# Reshaping a minibinder against a Tat pathway signal sequence domain protein

The starting design is a 64-residue minibinder with three helices and a short strand. Its target is a Tat pathway signal sequence domain protein from Alphaproteobacteria, possibly just one domain of it.

Target sequence: MLTRLSPYSPLSFALALFASATSSQAQDAAADVMLELNRVDQIDTACRLTFMARNGLAEDIGSFALETVLIDAEGRVAQLTVFDFGALPAGTPRVRQFDLAELRCDTLGRVLINGVAECAGPVDCAERLRFETRTELELIG

Starting binder: QRREEIFERLKKMFKAARGYNLDRGGDPKDDEFYSEKIEKLIYRILKRFPHEDLRDLLEPRDRQ

A model of the two together, with the target as the first chain:
Amino acid sequence: MLTRLSPYSPLSFALALFASATSSQAQDAAADVMLELNRVDQIDTACRLTFMARNGLAEDIGSFALETVLIDAEGRVAQLTVFDFGALPAGTPRVRQFDLAELRCDTLGRVLINGVAECAGPVDCAERLRFETRTELELIG
Amino acid sequence: QRREEIFERLKKMFKAARGYNLDRGGDPKDDEFYSEKIEKLIYRILKRFPHEDLRDLLEPRDRQ
């Protein structure tokens, strides 16, 4: 039986460059208003909440106030208030502190931001809010 | 009737929170500012939660 096979040259070791550099693009933080509950301190008979507020929008917020519900560790409403943060210039974090009268911090479980009481800015602030906490209290909205 | 009772209980739970830090003008001492905002807050709570849940949230429970 005839079988003539032409020789073939071994090919170059062309390196298959799988440049599958999948850099997940861009985790740009969306423009938002970040509200972080940073500290909780018992000051005599009052509970002091310390917030870090960062206006990540392009424009200043001239007046910022939040409808707030304090919820105890058993899930019951403990207190209602409005936190008036005042002006929040764009970009720079601001610290705002509030004393909740006649309230023990260790009875609280959550801080509920029920809505925006005031936002003097160019956009709908409520849809741009983000919440964080560095404390044992939840901050939700 | 019961809605009015829940409204009055929520209203009594309001306390103005004094702000600190320092680039803000003035304390919020304007009673009209708070009166209007607390009413809106309460109506939003009443709309957000069914009455049955509000009673549970507001009534003290025996704790053992």
């Amino acid at each position: 039986m005839l079988t003539r096979l032409s020789p073939y040259s071994p090919l170059s070791f062309a390196l298959a460059l799988f440049a599958s550099a999948t850099s997940s693009q861009a985790q740009d933080a969306a423009a938002d208003v970040m509200l972080e509950l940073n500290r909780v301190d018992q000051i005599d008979t009052a509970c002091r909440l310390t917030f870090m507020a960062r206006n990540g929008l392009a424009e200043d917020i001239g007046s910022f106030a939040l409808e707030t519900v304090l919820i105890d560790a058993e899930g019951r409403v403990a207190q209602l208030t409005v936190f008036d943060f005042g002006a929040l210039p764009a970009g720079t974090p601001r610290v705002r502190q509030f004393d909740l009268a006649e309230l023990r911090c260790d009875t609280l479980g959550r801080v509920l931001i029920n809505g925006v009481a005031e936002c003097a800015g160019p956009v709908d602030c409520a849809e741009r809010l983000r919440f964080e906490t560095r404390t044992e209290l939840e901050l939700i909205g | 009737q019961r809605r009015e009772e829940i409204f009055e209980r929520l209203k009594k739970m309001f306390k103005a929170a004094r702000g600190y830090n320092l680039d803000r003008g003035g304390d919020p001492k304007d009673d009209e500012f708070y009166s209007e905002k607390i009413e809106k807050l309460i109506y939003r709570i009443l709309k957000r939660f069914p009455h049955e849940d509000l009673r549970d949230l507001l009534e003290p429970r025996d704790r053992q």

All structures and outcomes here are computed, so experiments might show something different.

The binder lies across the target's strands. Its L10 and F14 rest on target L80, while Y20 pairs backbones with target Q97. The binder's second helix covers target E67, V69, V82 and N114, and binder D23, K37 and R44 form salt bridges with target R96, E118 and E67, respectively. Each round makes replacements in the parent sequence, the best binder so far.

## Round 1: N21L/K37M/E59Q

Binder K37, in the second helix, lies against target V82 and A117 and bridges to E118. In the binder's loops, N21 grazes target V95 and R96, and E59 has no lasting contact.

Were the binder to take on these replacements, the predicted result would be a large loss of binding. No reliable pose emerges, so the cause is uncertain, though methionine cannot keep the salt bridge. The parent sequence stays.

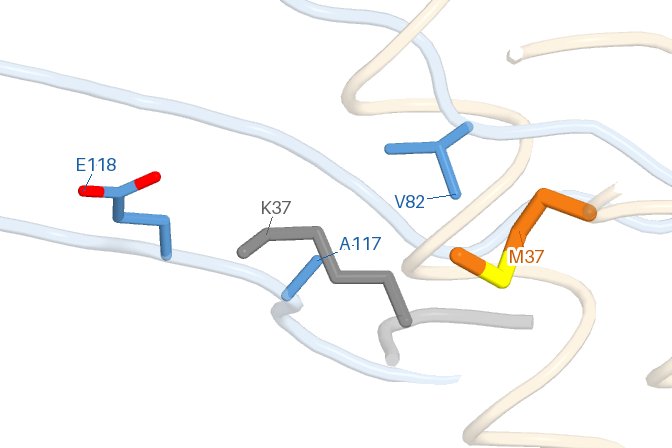
K37M laid onto the earlier pose near target V82, A117 and E118, with the old side chain gray, the new one orange and target residues blue. The close-ups each come from a single predicted structure, whose polar contacts are dashed; only those that persist from model to model count as bonds in the text.

## Round 2: R18Y/R61Y

Binder R18, on the strand, brushes target Q97 and F98, while loop residue R61 has no regular partner.

It would seem that R18Y/R61Y leaves predicted affinity far lower. The model cannot place this variant with confidence, and the sparse original contacts do not explain why. Both arginines stay.

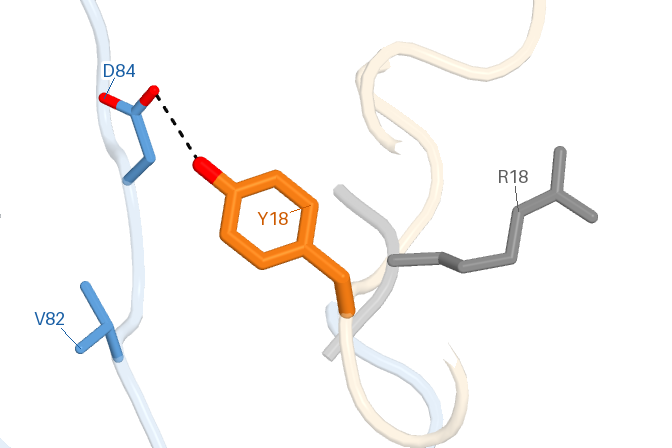
R18Y, shown with target V82 and D84.

## Round 3: K15V/A17P

Both binder residues sit in the loop before the strand and make backbone hydrogen bonds to target T81. A17 also lies against target F83 and F98.

Scoring of K15V/A17P places its predicted binding above that of the parent sequence. V15 keeps the T81 bond, adds a backbone pairing with target L80, and nestles against Q79 and L100. P17 keeps the aromatic contacts but loses its hydrogen bond, and binder K37 loses its salt bridge. Branched valine and rigid proline may hold the loop in a shape suited to the target's strand. Both carry forward.

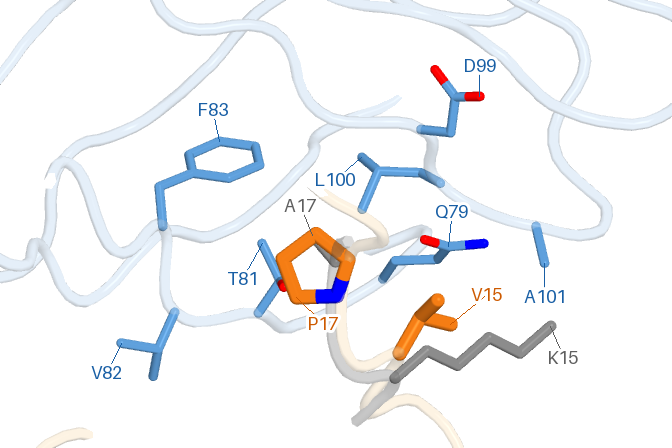
K15V and A17P near target Q79, T81, F83 and L100.

## Round 4: R18M/R24L/R48E

Binder R18 now pairs backbones with target D99. Loop residue R24 bridges to target D84 and touches G86, and the binder's R48, in the second helix, hydrogen-bonds to target N114.

With these replacements, the model predicts a large loss of binding and finds no dependable pose. Removing three positive charges may be costly against a site with several acidic residues. The parent sequence stands.

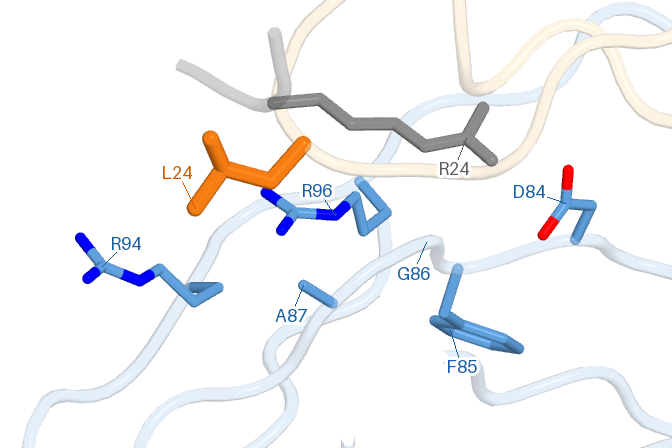
R24L laid onto the earlier pose near target D84, G86 and R96.

## Round 5: M13K/F33W/L41F

Binder M13, in the first helix, touches target V77 and A78 and pairs backbones with L80. In the second helix, F33 rests on target V82, and L41 on target E67 and N114.

It would seem that this set leaves predicted affinity much higher. K13 keeps the backbone pairing and lies along target V77 and Q79. W33 covers target A65, V82 and D84 and hydrogen-bonds to E118, while F41 additionally reaches target T68, V69 and L80. The larger rings plausibly cover the sheet better, though no single replacement can claim the gain. All three join the parent sequence.

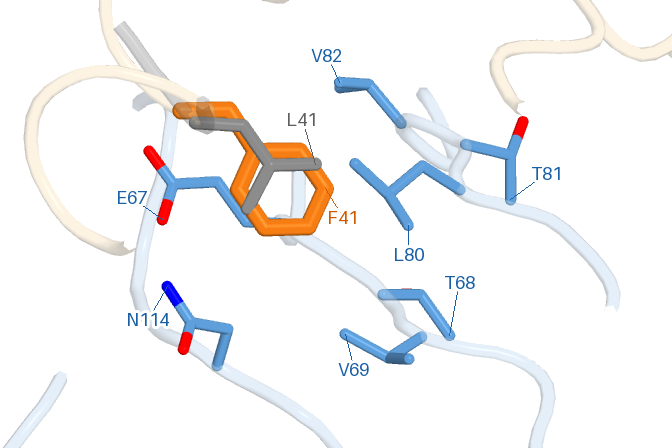
L41F among target E67, T68, V69, L80 and N114.

## Round 6: Y34M/I45Y/L57V

In the binder's second helix, Y34 skims target V82 and D84, and I45 presses on target L80. L57, in the third helix, pairs backbones with target V77.

Scoring puts this variant's predicted binding far below that of the parent sequence. M34 hardly engages, Y45 meets target V69 instead of L80, and V57 touches target V77 without the backbone pairing. Binder I38 also leaves L80, suggesting that the hydrophobic cover there is disturbed. Nothing is kept.

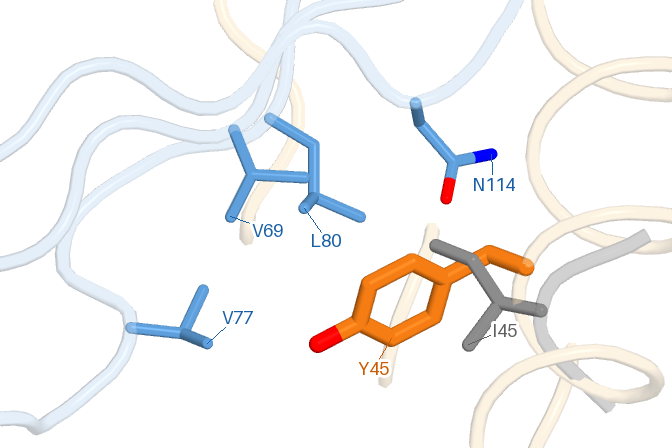
I45Y near target V69, V77 and L80.

## Round 7: Y20N/D23Q/G25Q

Binder Y20 pairs backbones with target Q97. Loop residue D23 touches target R94, bonds to the V95 backbone and bridges to R96, while binder G25 has no steady partner.

Were the binder to adopt these, predicted binding would be essentially unchanged. N20 keeps the pairing and adds a hydrogen bond to Q97, Q23 retains only R94, and Q25 grazes R96. The salt bridge seems dispensable, or its loss is offset. The parent sequence remains.

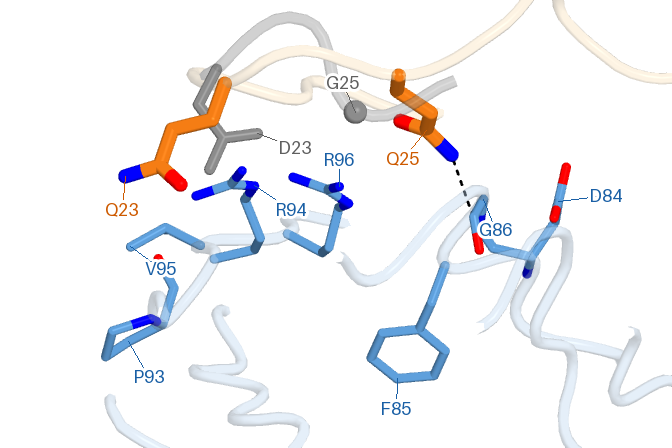
D23Q and G25Q near target R94, V95 and R96.

## Round 8: F14Q/Y34F

Binder F14, just past the first helix, lies on target L80 and T81. Binder Y34 only brushes target V82 and D84.

It would seem that F14Q/Y34F leaves predicted affinity much lower. F34 settles on V82, but Q14 keeps only L80. Binder L10 and K13 lose their contacts with L80, and V15 leaves target Q79. Polar glutamine probably supports this segment less well than an aromatic ring. The pair is dropped.

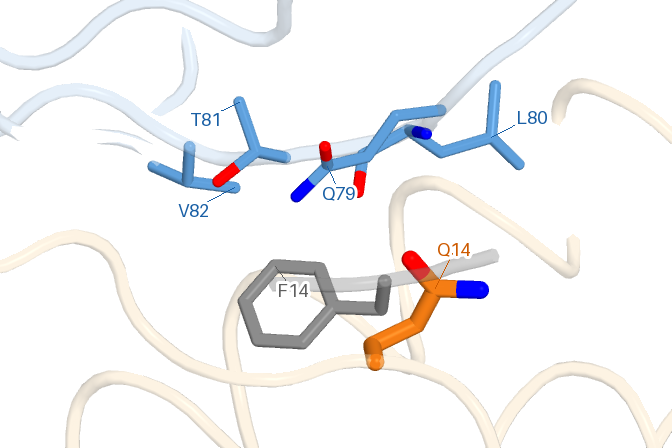
F14Q beside target Q79, L80, T81 and V82.

## Round 9: Y20L/N21P/F41L

Binder Y20 pairs with target Q97, N21 grazes target R96, and F41 spans target E67, T68, V69, L80 and N114.

Scoring places predicted binding about level with the parent sequence, which stays. L20 keeps the pairing and leans on the target's R48 and Q97, P21 has no lasting contact, and L41 retains just E67 and N114. Unless the other replacements compensate, F41 alone is unlikely to explain the gain in round 5.

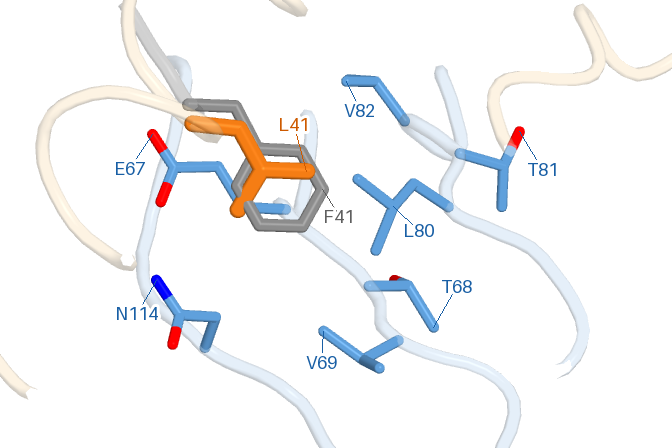
F41L among target E67, V69, L80 and N114.

## Round 10: K13S/F14L/Y20V

Binder K13 lies along target V77 and Q79 and pairs with L80. Binder F14 covers target L80 and T81, and Y20 pairs with target Q97.

Were the binder to take on this set, a large loss of binding would be expected. S13 disengages, L14 and binder A16 take over the L80 pairing, and V20 pairs with target D99 instead. The backbone seems to slip out of register, perhaps because the smaller side chains no longer anchor it. None is retained.

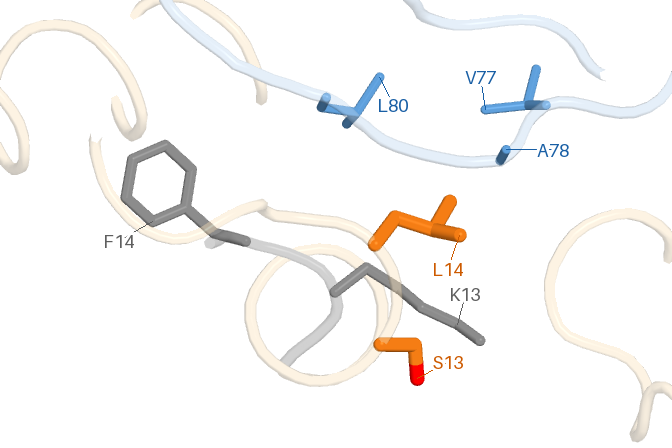
K13S and F14L near target V77, A78 and L80, with the old binder laid onto the new pose.

## Round 11: R18K/Y20L/Y34W

On the binder's strand, R18 and Y20 pair with target D99 and Q97. Binder Y34 lightly meets target V82 and D84.

It would seem that these leave predicted affinity about where it was. Both pairings survive, L20 touches the target's R48, Q97 and D99, and W34 rests on target V82. These gains may balance lost contacts, including binder D23's salt bridge and I38's contact with target L80. The parent sequence is unchanged.

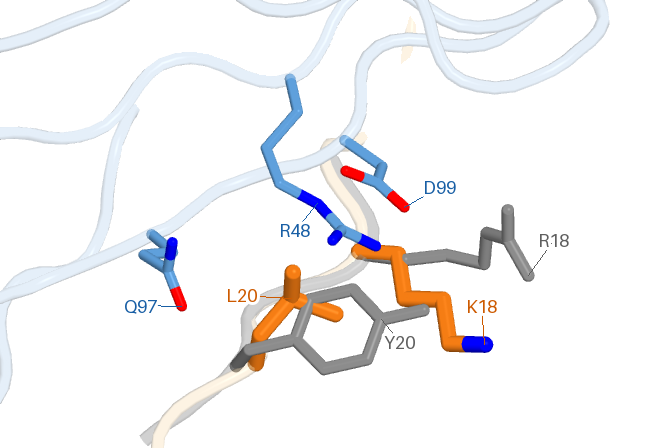
R18K and Y20L with target R48, Q97 and D99.

## Round 12: K13E/D23V

Binder K13 holds the stretch of target V77, Q79 and L80, and D23 engages target R94, V95 and R96.

Scoring ranks predicted binding below that of the parent sequence. The pose shifts: E13 lets go, binder F14 takes over the L80 pairing, and V23 merely rests on R96. Since round 7 tolerates losing the salt bridge, the charge reversal at 13 is the likelier cause. Neither is kept.

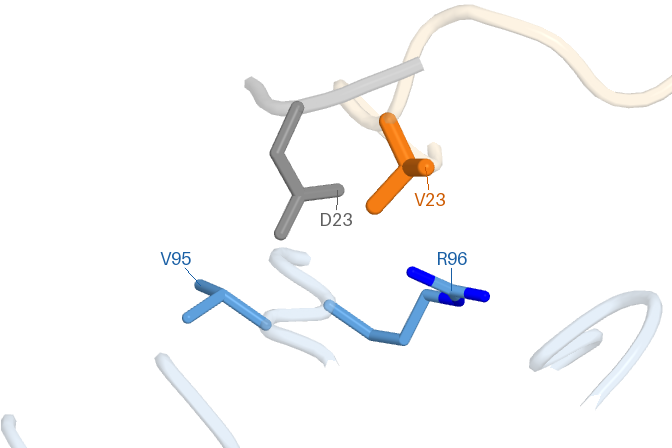
D23V near target V95 and R96, with the old binder laid onto the new pose.

## Round 13: P17K/K37M/K40R

Binder P17 nests against target F83, F98 and L100. In the second helix, K37 touches target V82 and E118, and K40 skims target E67.

Adopting these would bring a predicted loss of binding. K17 has no steady contact, M37 lies on target V82 and A117, and R40 remains peripheral. The pose moves, with binder F14 again pairing with target L80. Charged, flexible lysine probably suits the hydrophobic patch less than proline does. The parent sequence stays.

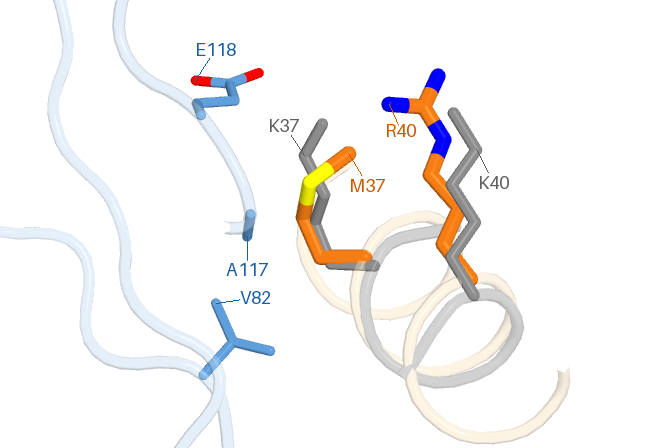
K37M and K40R, shown with target V82, A117 and E118.

## Round 14: F14T/R44T/P60E

Binder F14 covers target L80 and T81. Helical R44 bridges to target E67 and bonds to the N114 backbone, while loop residue P60 grazes target R76.

It would seem that this trio leaves predicted affinity lower. T14 keeps only L80, T44 scarcely reaches E67 or N114, and E60 finds no partner. Threonine likely supplies neither the ring's coverage nor arginine's reach and charge. The set is discarded.

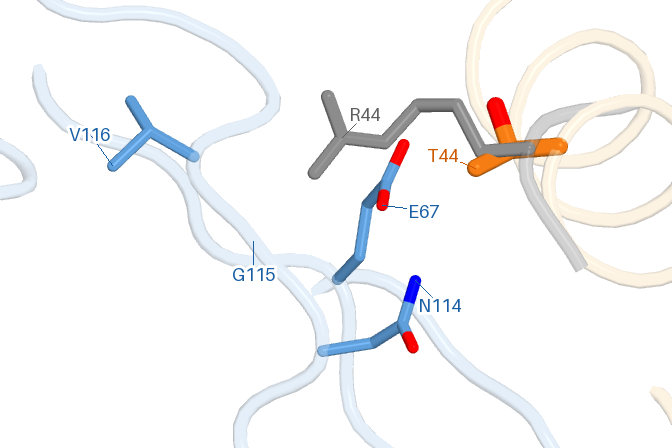
R44T near target E67, N114 and G115.

## Round 15: R18H/G25E

Binder R18 pairs backbones with target D99, and G25 has no lasting contact.

Scoring puts predicted binding roughly level with the parent sequence, which remains. H18 keeps the pairing and E25 stays unengaged, so the tolerance probably reflects how little either side chain touches.

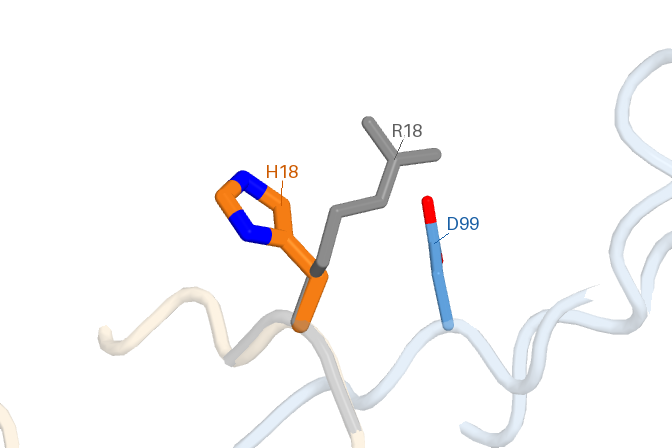
R18H beside target D99.

## Round 16: K13M/R18E/I42F

Binder K13 touches target V77 and Q79 and pairs with L80, and R18 pairs with target D99. I42, in the second helix, brushes target L80.

Were the binder to take these on, the predicted loss of binding would be large. Both pairings persist, and M13 and F42 press on L80, but binder I38 leaves it. Binder L57 loses its pairing with target V77, and R61 nears the like-charged target R76. Crowding around L80, or repulsion between E18 and D99, could be responsible. Nothing carries forward.

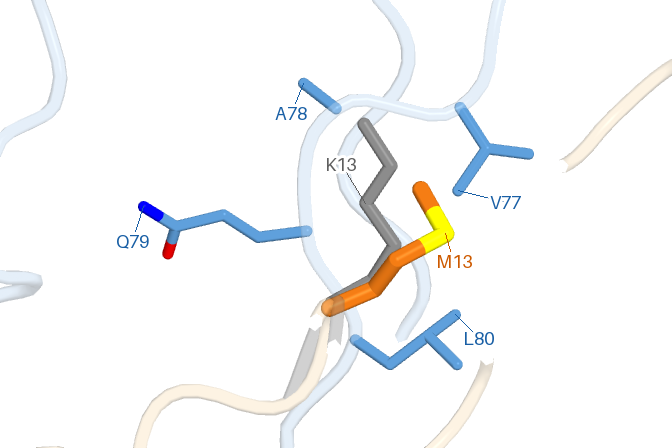
K13M along target V77, A78, Q79 and L80.

## Round 17: R18K/G19S/E59G

On the binder's strand, R18 pairs with target D99, and G19 skims target Q97 and F98. Loop residue E59 grazes target R76.

It would seem that these leave predicted affinity higher. K18 keeps the pairing, S19 rests on F98, and G59 remains peripheral. Binder N21 gains a bond to the Q97 backbone, while R24 and W33 add packing on target D84 and E118, respectively. Serine may steady the strand better than flexible glycine, though its effect is not isolated. All three enter the parent sequence.

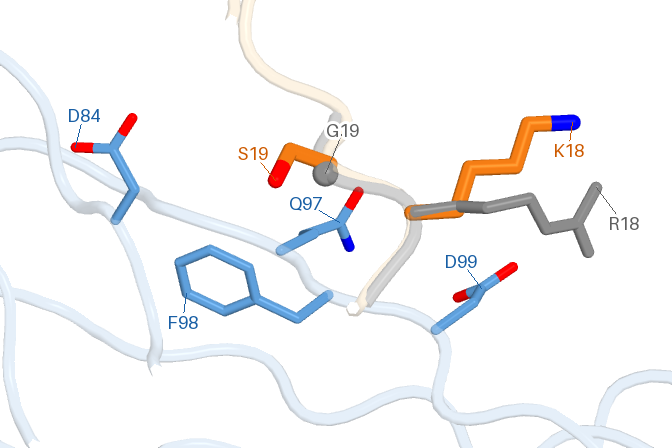
R18K and G19S near target Q97, F98 and D99.

## Round 18: K13H/F14D/V15T

Binder K13 touches target V77 and Q79, F14 covers target L80 and T81, and V15 meets target Q79 and L100. K13 and V15 both pair with L80.

Scoring places predicted binding far below that of the parent sequence. H13 adds bonds to the target's V77 and A78 backbone, and T15 bonds to Q79. However, D14 hardly meets L80, and both T15 and binder P17 lose L100. The new hydrogen bonds apparently cannot repay the lost hydrophobic contact. The set is dropped.

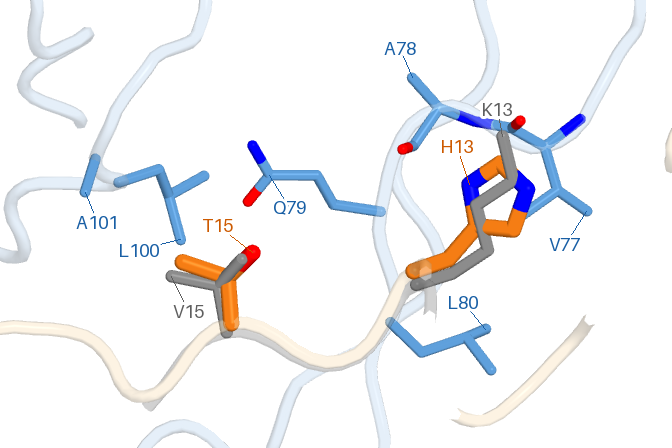
K13H and V15T near target V77, A78, Q79 and L100.

## The final design and what the predictions favor

The best design comes from round 17 and carries M13K/K15V/A17P/R18K/G19S/F33W/L41F/E59G. It has a confidently modelled interface and is predicted to bind far better than the start.

Final binder: QRREEIFERLKKKFVAPKSYNLDRGGDPKDDEWYSEKIEKFIYRILKRFPHEDLRDLLGPRDRQ

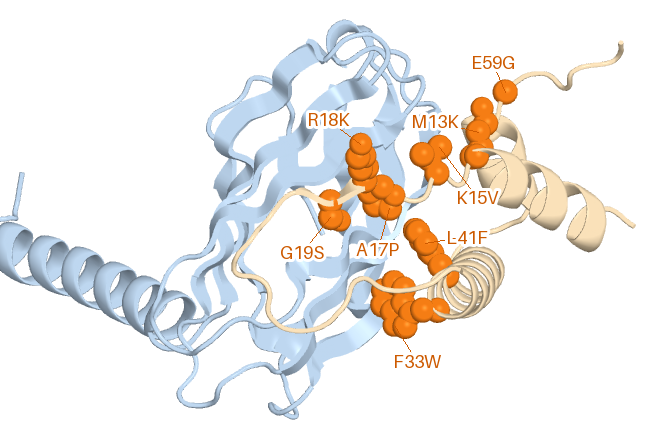
The final complex, with the target pale blue, the binder pale orange and side chains that differ from the start as orange spheres.

The predictions favor backbone pairing backed by hydrophobic cover. Binder positions 13 and 15 pair with target L80, 18 with D99, 20 with Q97, and 57 with V77. Binder L10, F14, I38, F41 and I45 surround target L80, while V15 and P17 reach the patch formed by target F83, F98 and L100. The favored loop has lysine at 13, an aromatic ring at 14, compact nonpolar residues at 15 and 17, and serine at 19 on the following strand.

Along the binder's second helix, the predictions favor tryptophan at 33, covering target V82 and bonding to E118, and either phenylalanine or leucine at 41. Long, positive side chains at binder 24, 37 and 44 complement target D84, E118 and E67. Binder positions 20 and 25 seem more permissive, and 18 accepts arginine, lysine or histidine.

Because replacements always come in groups, the cautions are inferences. The predictions disfavor giving up binder F14, putting serine at 13 or acids at 13 or 18, adding bulky rings at 42 or 45, and trading hydrophobic loop contacts for polar ones.